Student: How does a binder grip a mostly helical surface where charged side chains, small hydrophobic patches and exposed backbone lie side by side? That is the problem posed by this tetratricopeptide repeat domain-containing protein from Candidatus Nitrosotalea okcheonensis.

The target sequence is: MRLEQEFIKLNENTVELLSNKGSILAEKYGKISEALVCYNNALEINPDYVNALIGKGSCLATFGETKTAILFYNEALKIDPRNVDALIGKG

The starting binder, a nanobody, is: QVQLVESGGGSVQAGGSLRLSCAASGVISSISVMGWFRQAPGKQREFVAAIAARGPDTYYADSVKGRFTITRDNAKNTMYLQMDSLKPEDTAVYYCNAKDWRRGGYPIDYWGQGTQVTVSS

This is the structural model for those sequences.
């Protein structure tokens, strides 16, 4: 029980770090291909990580893969509609 | 909040060259990537090229690699697409695009009005 919870927590931290690295690469440096790798690695650990789903969609949209990007955005909305809505400025 | 104005389109014979410009204004500090898309009659809009707003990274569709070069002039907040060795298949309306890449959100896309490029045989 306790050891299992420690592994779960380590995975959650790793996923967050990978997704954050991807976002920094894309947002600040425009390194879209490197960002995509980071998001893919995060999604291999947690396929439902909302920020990585959005980030991957954004990378794909940048290369004109709009239909595929929408699929990832829709998956993110299914998992956490409130977070994604706030980020897209539902105001 | 961001306005994009394209220029430089026109008609040219196959094998010729054109240079497109996209001037950006407004709240441009939030832009992560700028690029070009094109749309031919009856076809979906397709990716052509992109450039990081702050840094050297560039990306090209396979169909234009080696013929098109994307650059930017930070002093003028203007992006350029040098199009060499033009083919009739490059005929399209070319759109300037800029993306505001917010962490954890949908990208906000800004589009120009489009500029026509026509390449004759």
């Amino acid at each position: 029980m306790r050891l299992e919870q420690e592994f779960i927590k380590l995975n959650e931290n790793t996923v967050e770090l990978l997704s954050n690295k991807g976002s920094i690469l894309a947002e600040k440096y425009g390194k879209i291909s490197e960002a995509l790798v980071c998001y893919n690695n995060a999604l291999e650990i947690n396929p439902d990580y909302v920020n990585a789903l959005i980030g991957k969609g954004s990378c794909l949209a940048t290369f004109g893969e709009t239909k595929t990007a929408i699929l990832f955005y829709n998956e993110a909305l299914k998992i956490d509609p409130r977070n994604v809505d706030a980020l897209i400025g539902k105001g | 909040q961001v306005q994009l104005v394209e220029s430089g389109g026109g008609s040219v014979q196959a094998g010729g060259s054109l240079r497109l410009s996209c001037a950006a204004s407004g709240v441009i500090s939030s832009i992560s990537v700028m690029g070009w898309f094109r749309q031919a009659p009856g076809k979906q809009r397709e990716f052509v090229a992109a450039i990081a707003a702050r840094g050297p990274d560039t990306y090209y569709a396979d169909s234009v690699k080696g013929r098109f070069t994307i650059t930017r002039d930070n002093a003028k907040n203007t992006m350029y697409l040098q199009m060499d060795s033009l083919k009739p298949e490059d005929t399209a309306v070319y759109y300037c695009n800029a993306k505001d890449w917010r962490r954890g959100g949908y990208p906000i896309d800004y589009w120009g009005q489009g500029t026509q490029v026509t390449v004759s045989s």

Tutor: Every structure and binding effect here is predicted, not measured. Numbering runs sequentially along each chain. The binder's CDR1 and CDR2 loops meet the target around Glu27 to Ile32, its framework touches target Phe63 and Gly64, and CDR3 lies along the target helix bearing Ser58. Each step is compared with the reference, the best design so far.

Student: If S32R/G104R were the only difference from the starting design, would binding remain the same?

Tutor: No, it is predicted to decrease sharply. In CDR1, Ser32 hydrogen-bonds to the backbone of target Glu27, while Gly104 in CDR3 grazes target Asn51 and Ile54. The arginines may be too bulky, but the variant has no reliable pose to show it.

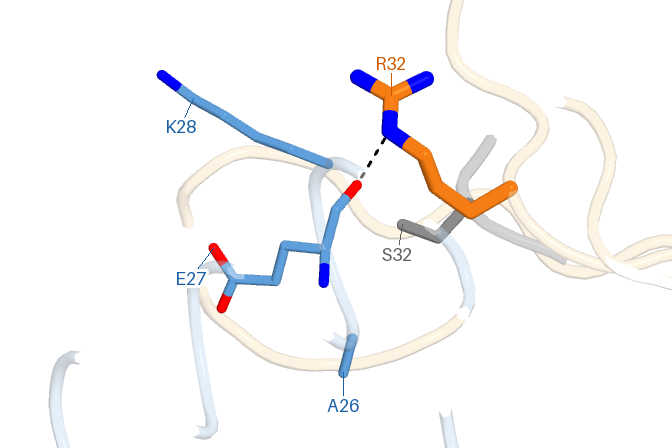
S32R beside target Ala26, Glu27 and Lys28, with the old side chain gray, the new one orange and target residues blue. Only one of the repeated predictions is pictured each time, with dashes for its possible hydrogen bonds; the description keeps to bonds found in a majority of the models.

Student: Is it true that P107A would leave binding unaffected?

Tutor: No, predicted binding rises. Pro107 in CDR3 rests against target Ser58, whereas Ala107 makes a backbone hydrogen bond to it. Proline lacks an amide hydrogen, so supplying one plausibly explains the gain. This becomes the reference.

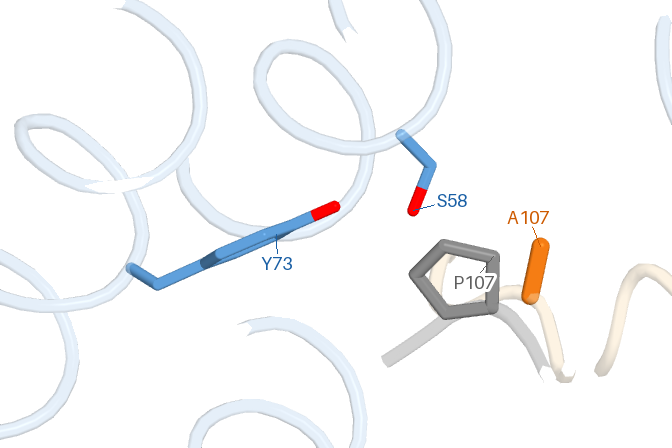
P107A with target Ser58 and Tyr73.

Student: What would you expect Y59Q/Y106N/A107N to do to binding, if anything?

Tutor: I expect it to weaken greatly. In CDR2, Tyr59 hydrogen-bonds to the backbone of target Gly30 and Ile32 and lies against Ile32 and Phe63. In CDR3, Tyr106 meets target Asp85 and Ile88. Polar amides may replace those rings poorly, but Ala107 also changes, and the new contacts are uncertain.

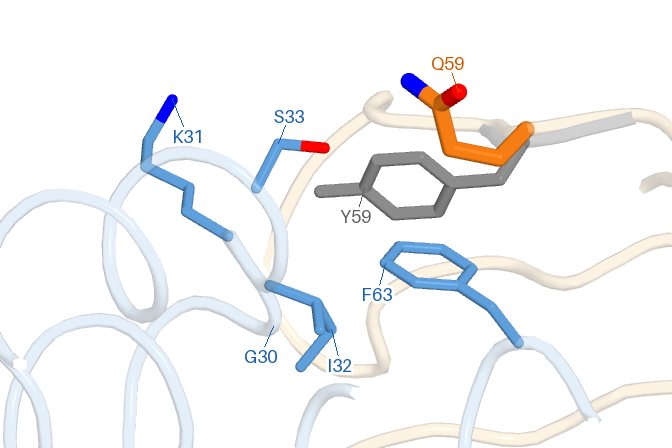
Y59Q, overlaid on the reference pose, near target Gly30, Ile32 and Phe63.

Student: Say we engineer D109M into the binder. Gain, loss, or no real change?

Tutor: A predicted loss. Asp109 in CDR3 has no lasting contact with the target, and methionine only brushes target Ala61. Perhaps it buries too little hydrophobic surface to be useful in this setting.

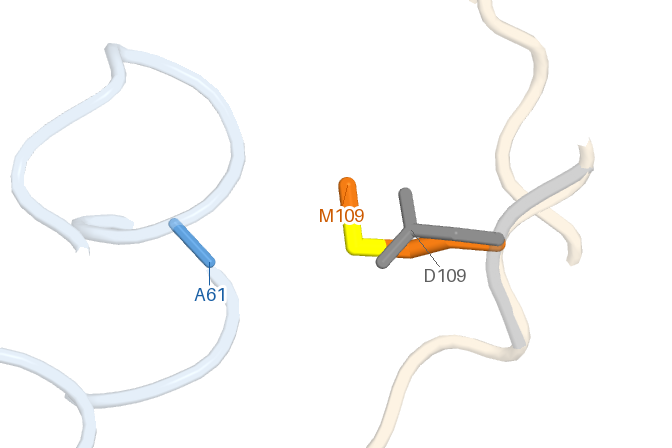
D109M with target Ala61.

Student: What consequence does K99V/D109M have?

Tutor: Modelled binding becomes stronger, and both edits join the reference. Lys99 in CDR3 lies against target Thr62, which valine scarcely reaches. Met109 now settles onto target Ala61 and Thr62, and binder Ala107 adds packing against target Ser58. Since D109M alone loses, K99V makes the difference, probably by clearing room for the methionine.

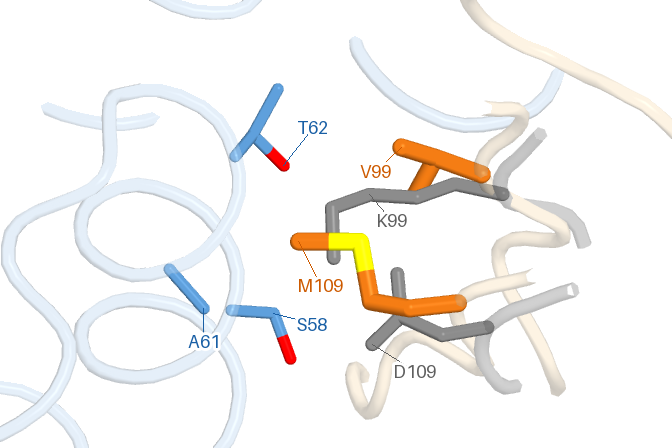
K99V/D109M with target Ser58, Ala61 and Thr62.

Student: If S32T/G105K/Y106F were the only difference from this reference, would binding remain the same?

Tutor: No, it is computed to fall steeply. Thr32 still touches target Glu27 but loses serine's hydrogen bond. Lys105 in CDR3 trades glycine's backbone bond to target Ser58 for a salt bridge with target Asp85. Tyr106 here touches target Ile54, and Phe106 also reaches target Tyr73, Asp85 and Ile88. The lost hydrogen bonds may outweigh these additions.

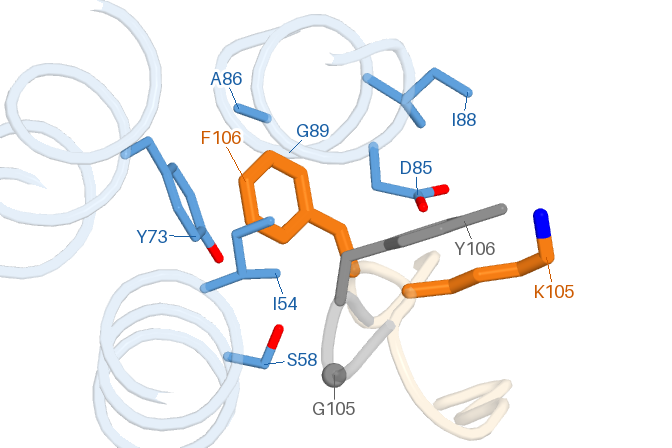
Y106F and G105K with target Ile54, Ser58, Tyr73, Asp85 and Ile88.

Student: Would A52I/G105R/I108N leave binding unaffected?

Tutor: No, predicted binding drops a long way. Ala52 in CDR2 sits against target Gly30, Gly105 bonds to target Ser58, and Ile108 in CDR3 contacts target Lys90. Crowding at the small residues or lost packing could be responsible, but the variant cannot be placed with confidence.

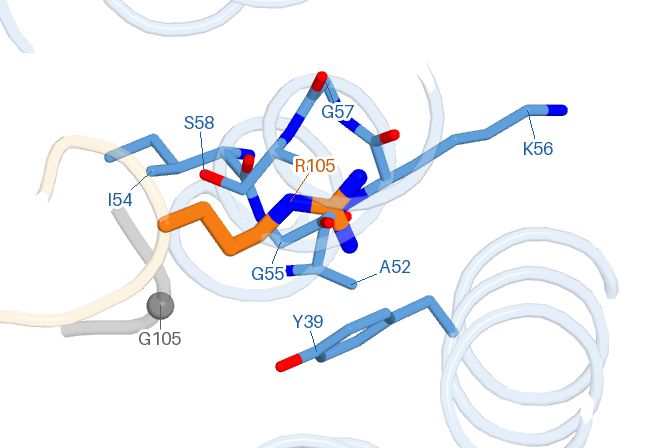
G105R, overlaid on the reference pose, near target Tyr39, Ile54, Gly55 and Ser58.

Student: What would you expect from Y59K/G104I/A107I?

Tutor: Probably weaker binding, by the prediction. Lys59 keeps target Phe63 but loses tyrosine's backbone bonds and its packing on target Ile32. Ile104 packs more fully than glycine, against target Asn51, Ile54 and Gly55, while Ile107 gives up the bond to target Ser58. Binder Met109 also leaves target Ala61, and binder Asp57 nears the like-charged target Glu34. The extra packing apparently cannot cover these costs.

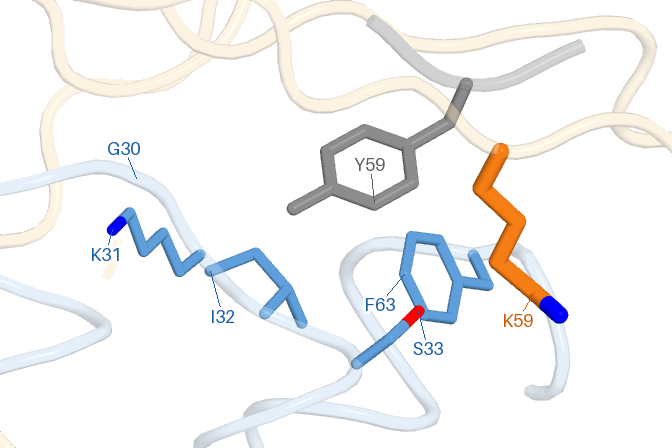
Y59K with target Gly30, Ile32 and Phe63.

Student: Say we introduce S32D/Y106I. Gain, loss, or no real change?

Tutor: A large predicted loss, with no dependable pose. Aspartate would put a negative charge beside target Glu27, where serine makes a hydrogen bond, so repulsion is plausible. Replacing the Tyr106 ring that lies on target Ile54 may also matter.

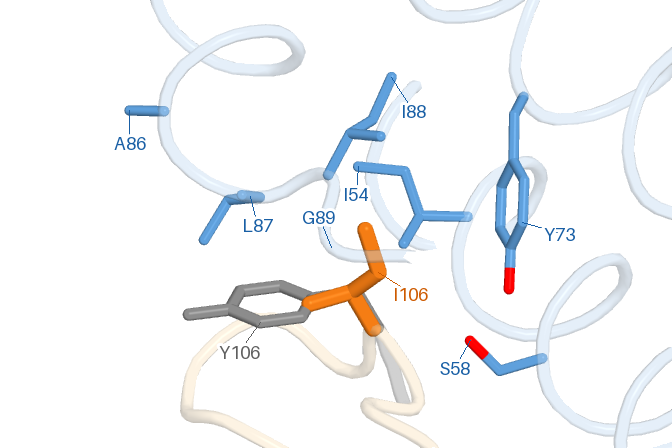
Y106I with target Ile54, Tyr73 and Ile88.

Student: What does V33N/G105F do to binding?

Tutor: It becomes much weaker in the model. Asn33 in CDR1 keeps valine's contacts with target Gly30 and Ile32 and adds a hydrogen bond to the Gly30 backbone. Phe105 retains the bond to target Ser58 and adds packing on Asn51. Although binder Asp57 again approaches target Glu34, the contacts do not readily explain so large a loss.

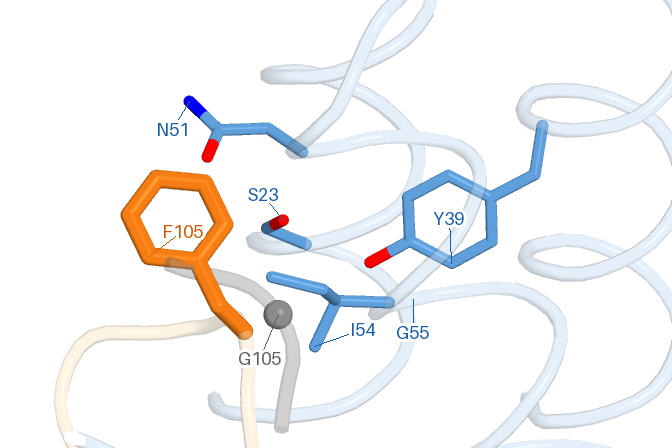
G105F with target Tyr39, Asn51 and Ile54.

Student: With Y59F/G104A as the only difference from the reference, would binding remain the same?

Tutor: No, it is predicted to decrease greatly, and the variant has no trustworthy pose. Phenylalanine lacks the hydroxyl that presumably bonds binder Tyr59 to the backbone of target Gly30 and Ile32. Alanine might also restrict the loop where binder Gly104 grazes target Asn51 and Ile54, so neither edit can be blamed alone.

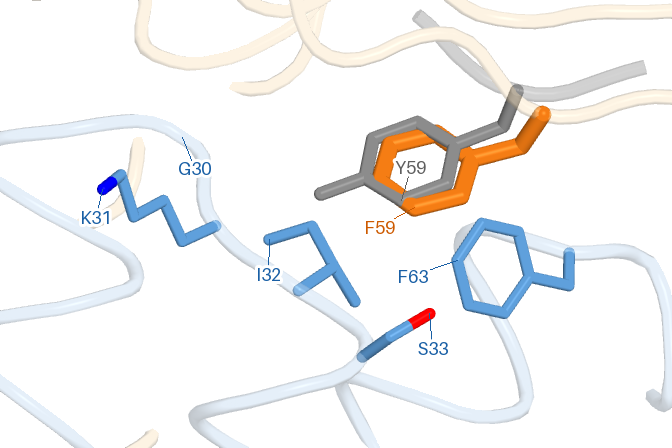
Y59F with target Gly30, Ile32 and Phe63.

Student: Is it true that S32L/V33S/W101S would leave binding unaffected?

Tutor: No, a large drop is predicted. Trp101 in CDR3 covers target Ala26, Glu27, Ile32, Ser58 and Cys59, whereas serine reaches only Glu27. The binder shifts: Leu32 takes over much of that patch, binder Ser33 moves to target Thr62, and Gly105 and Ala107 lose their bonds to target Ser58. The bonds from binder positions 32 and 54 to the backbone of target Glu27 also disappear. This suggests the ring helps seat the binder, though no edit is isolated.

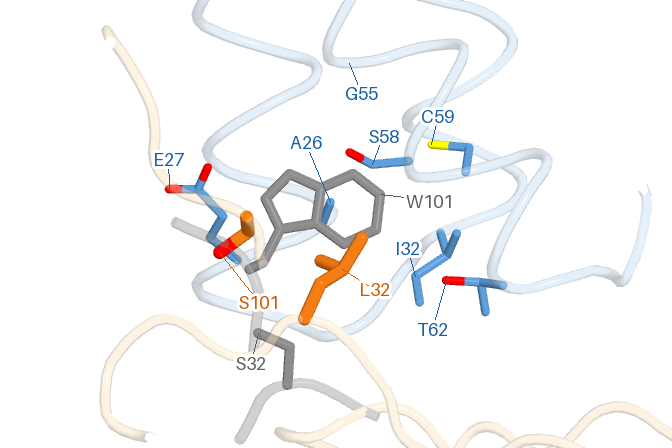
W101S and S32L with target Ala26, Glu27, Ile32, Ser58 and Cys59.

Student: What would you expect S32T/Y59A to do?

Tutor: I expect far weaker binding. Both original residues hydrogen-bond to target backbone, and alanine also removes the ring lying on target Ile32 and Phe63. Losing those contacts is a plausible cause, but the new arrangement is uncertain.

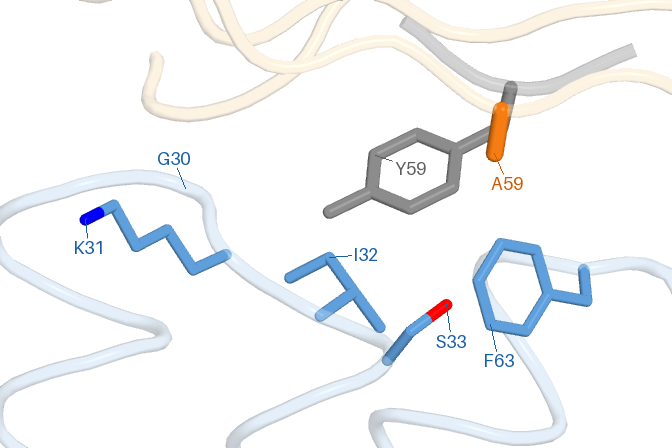
Y59A with target Gly30, Ile32 and Phe63.

Student: Say we make S32N/R54Y/G105P. Gain, loss, or no real change?

Tutor: A predicted loss. Asn32 preserves the bond to target Glu27, and Pro105 keeps the bond to target Ser58 while meeting Asn51 and Ile54. In CDR2, Arg54 bonds to the backbone of target Glu27 and Lys28, but tyrosine merely skims Lys28, which may be the main cost.

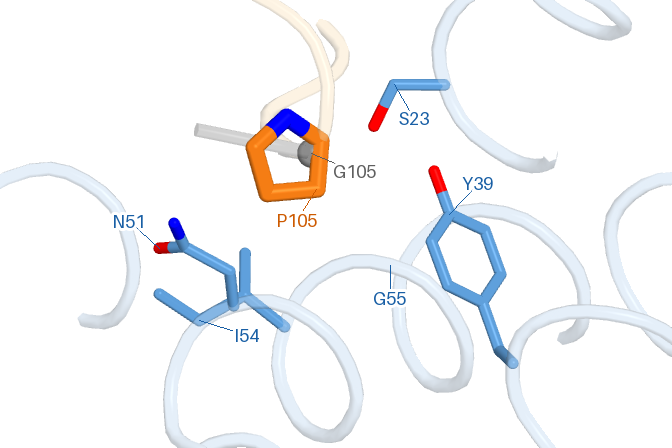
G105P with target Tyr39, Asn51 and Ile54.

Student: What consequence does V33I/A107F have?

Tutor: Computed binding becomes much weaker. Ile33 keeps valine's contacts. Phe107 lies against target Ser58 and Ala61 but loses alanine's backbone bond, and binder Met109 loses Ala61. The ring probably crowds this stretch of helix.

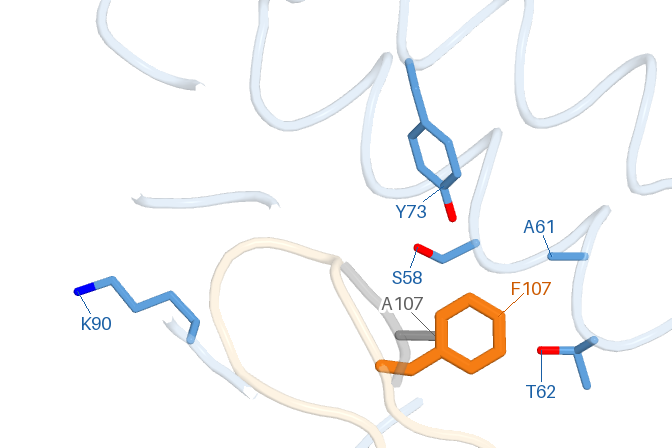
A107F with target Ser58, Ala61 and Thr62.

Student: If I28T/D100I/W101F were the only difference, would binding remain the same?

Tutor: No, it is predicted to increase, and all three edits enter the reference. Phe101 covers the same target patch as tryptophan. Binder positions 28 in CDR1 and 100 in CDR3 make no steady contact before or after, and Ala107 loses its packing on target Ser58 while keeping its bond. The contacts do not explain the gain or single out an edit.

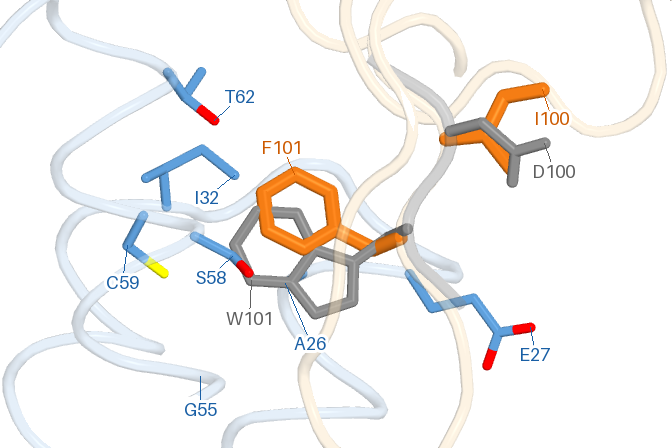
W101F and D100I with target Ala26, Glu27, Ile32, Ser58 and Cys59.

Student: Is it true that V99K would leave binding unaffected?

Tutor: No, predicted binding drops. Where valine grazes target Thr62, lysine packs against it and hydrogen-bonds to it and to the Ser58 backbone. Yet Met109 loses target Ala61 and Thr62. As with D109M alone, lysine and methionine seem to compete for space.

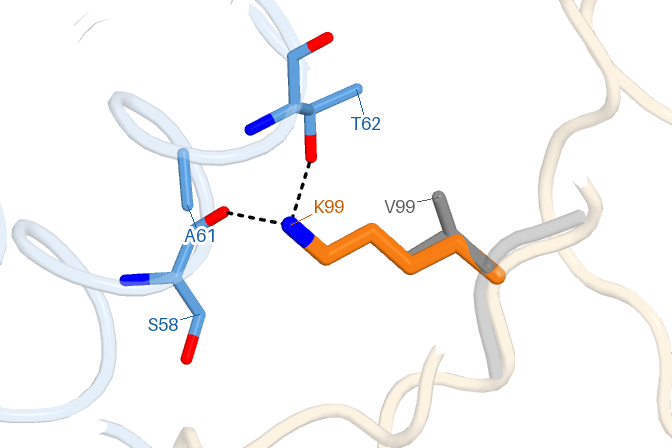
V99K with target Ser58, Ala61 and Thr62.

Student: What would you expect S32D/D57N to do?

Tutor: I expect it to weaken binding greatly, and no reliable pose emerges. Aspartate again brings negative charge toward target Glu27, and asparagine cannot keep the salt bridge between binder Asp57 and target Lys31. Either could contribute.

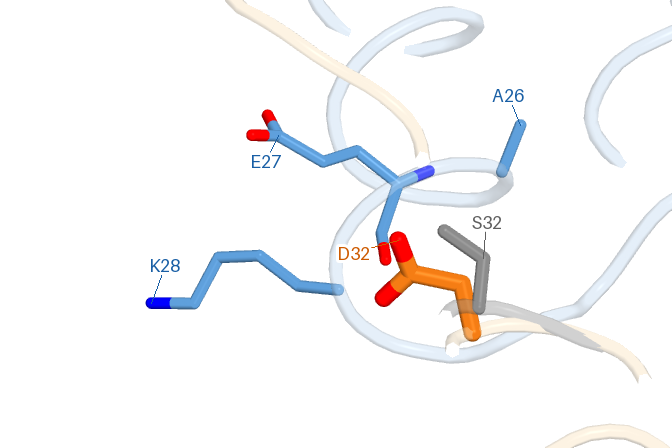
S32D, overlaid on the reference pose, near target Ala26, Glu27 and Lys28.

Student: Which design is best overall?

Tutor: The one carrying I28T/K99V/D100I/W101F/P107A/D109M, which has a confidently modelled interface and is predicted to bind far better than the start.

Its sequence is: QVQLVESGGGSVQAGGSLRLSCAASGVTSSISVMGWFRQAPGKQREFVAAIAARGPDTYYADSVKGRFTITRDNAKNTMYLQMDSLKPEDTAVYYCNAVIFRRGGYAIMYWGQGTQVTVSS

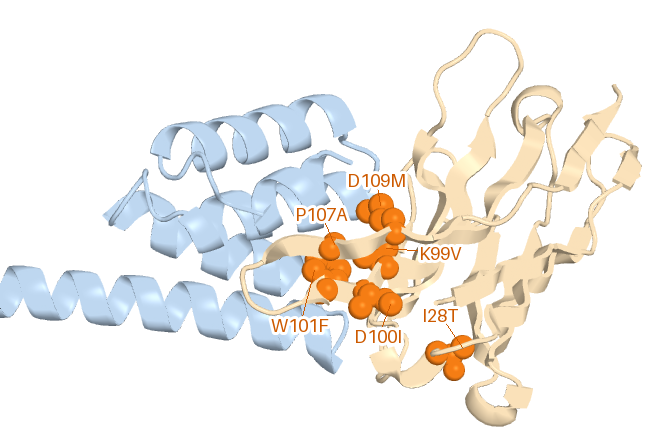
The final complex, with the target pale blue, the binder pale orange and side chains that differ from the start as orange spheres.

Student: So what does this target want from a binder?

Tutor: The predictions favor hydrogen bonds to target backbone from binder Ser32, Arg54 and Tyr59, with Asp57 paired to target Lys31. They favor an aromatic ring at binder position 101, and small residues at 105 and 107 whose backbones reach target Ser58. Met109 suits target Ala61 and Thr62 when position 99 holds a short valine. Binder Val33, Ala52, Phe37 and Phe47 supply further nonpolar packing.

They disfavor Lys99 alongside Met109. Designs with charge at 32, bulk at 105 or 107, or a replacement for Tyr59 also fare poorly, although that evidence comes only from combined edits.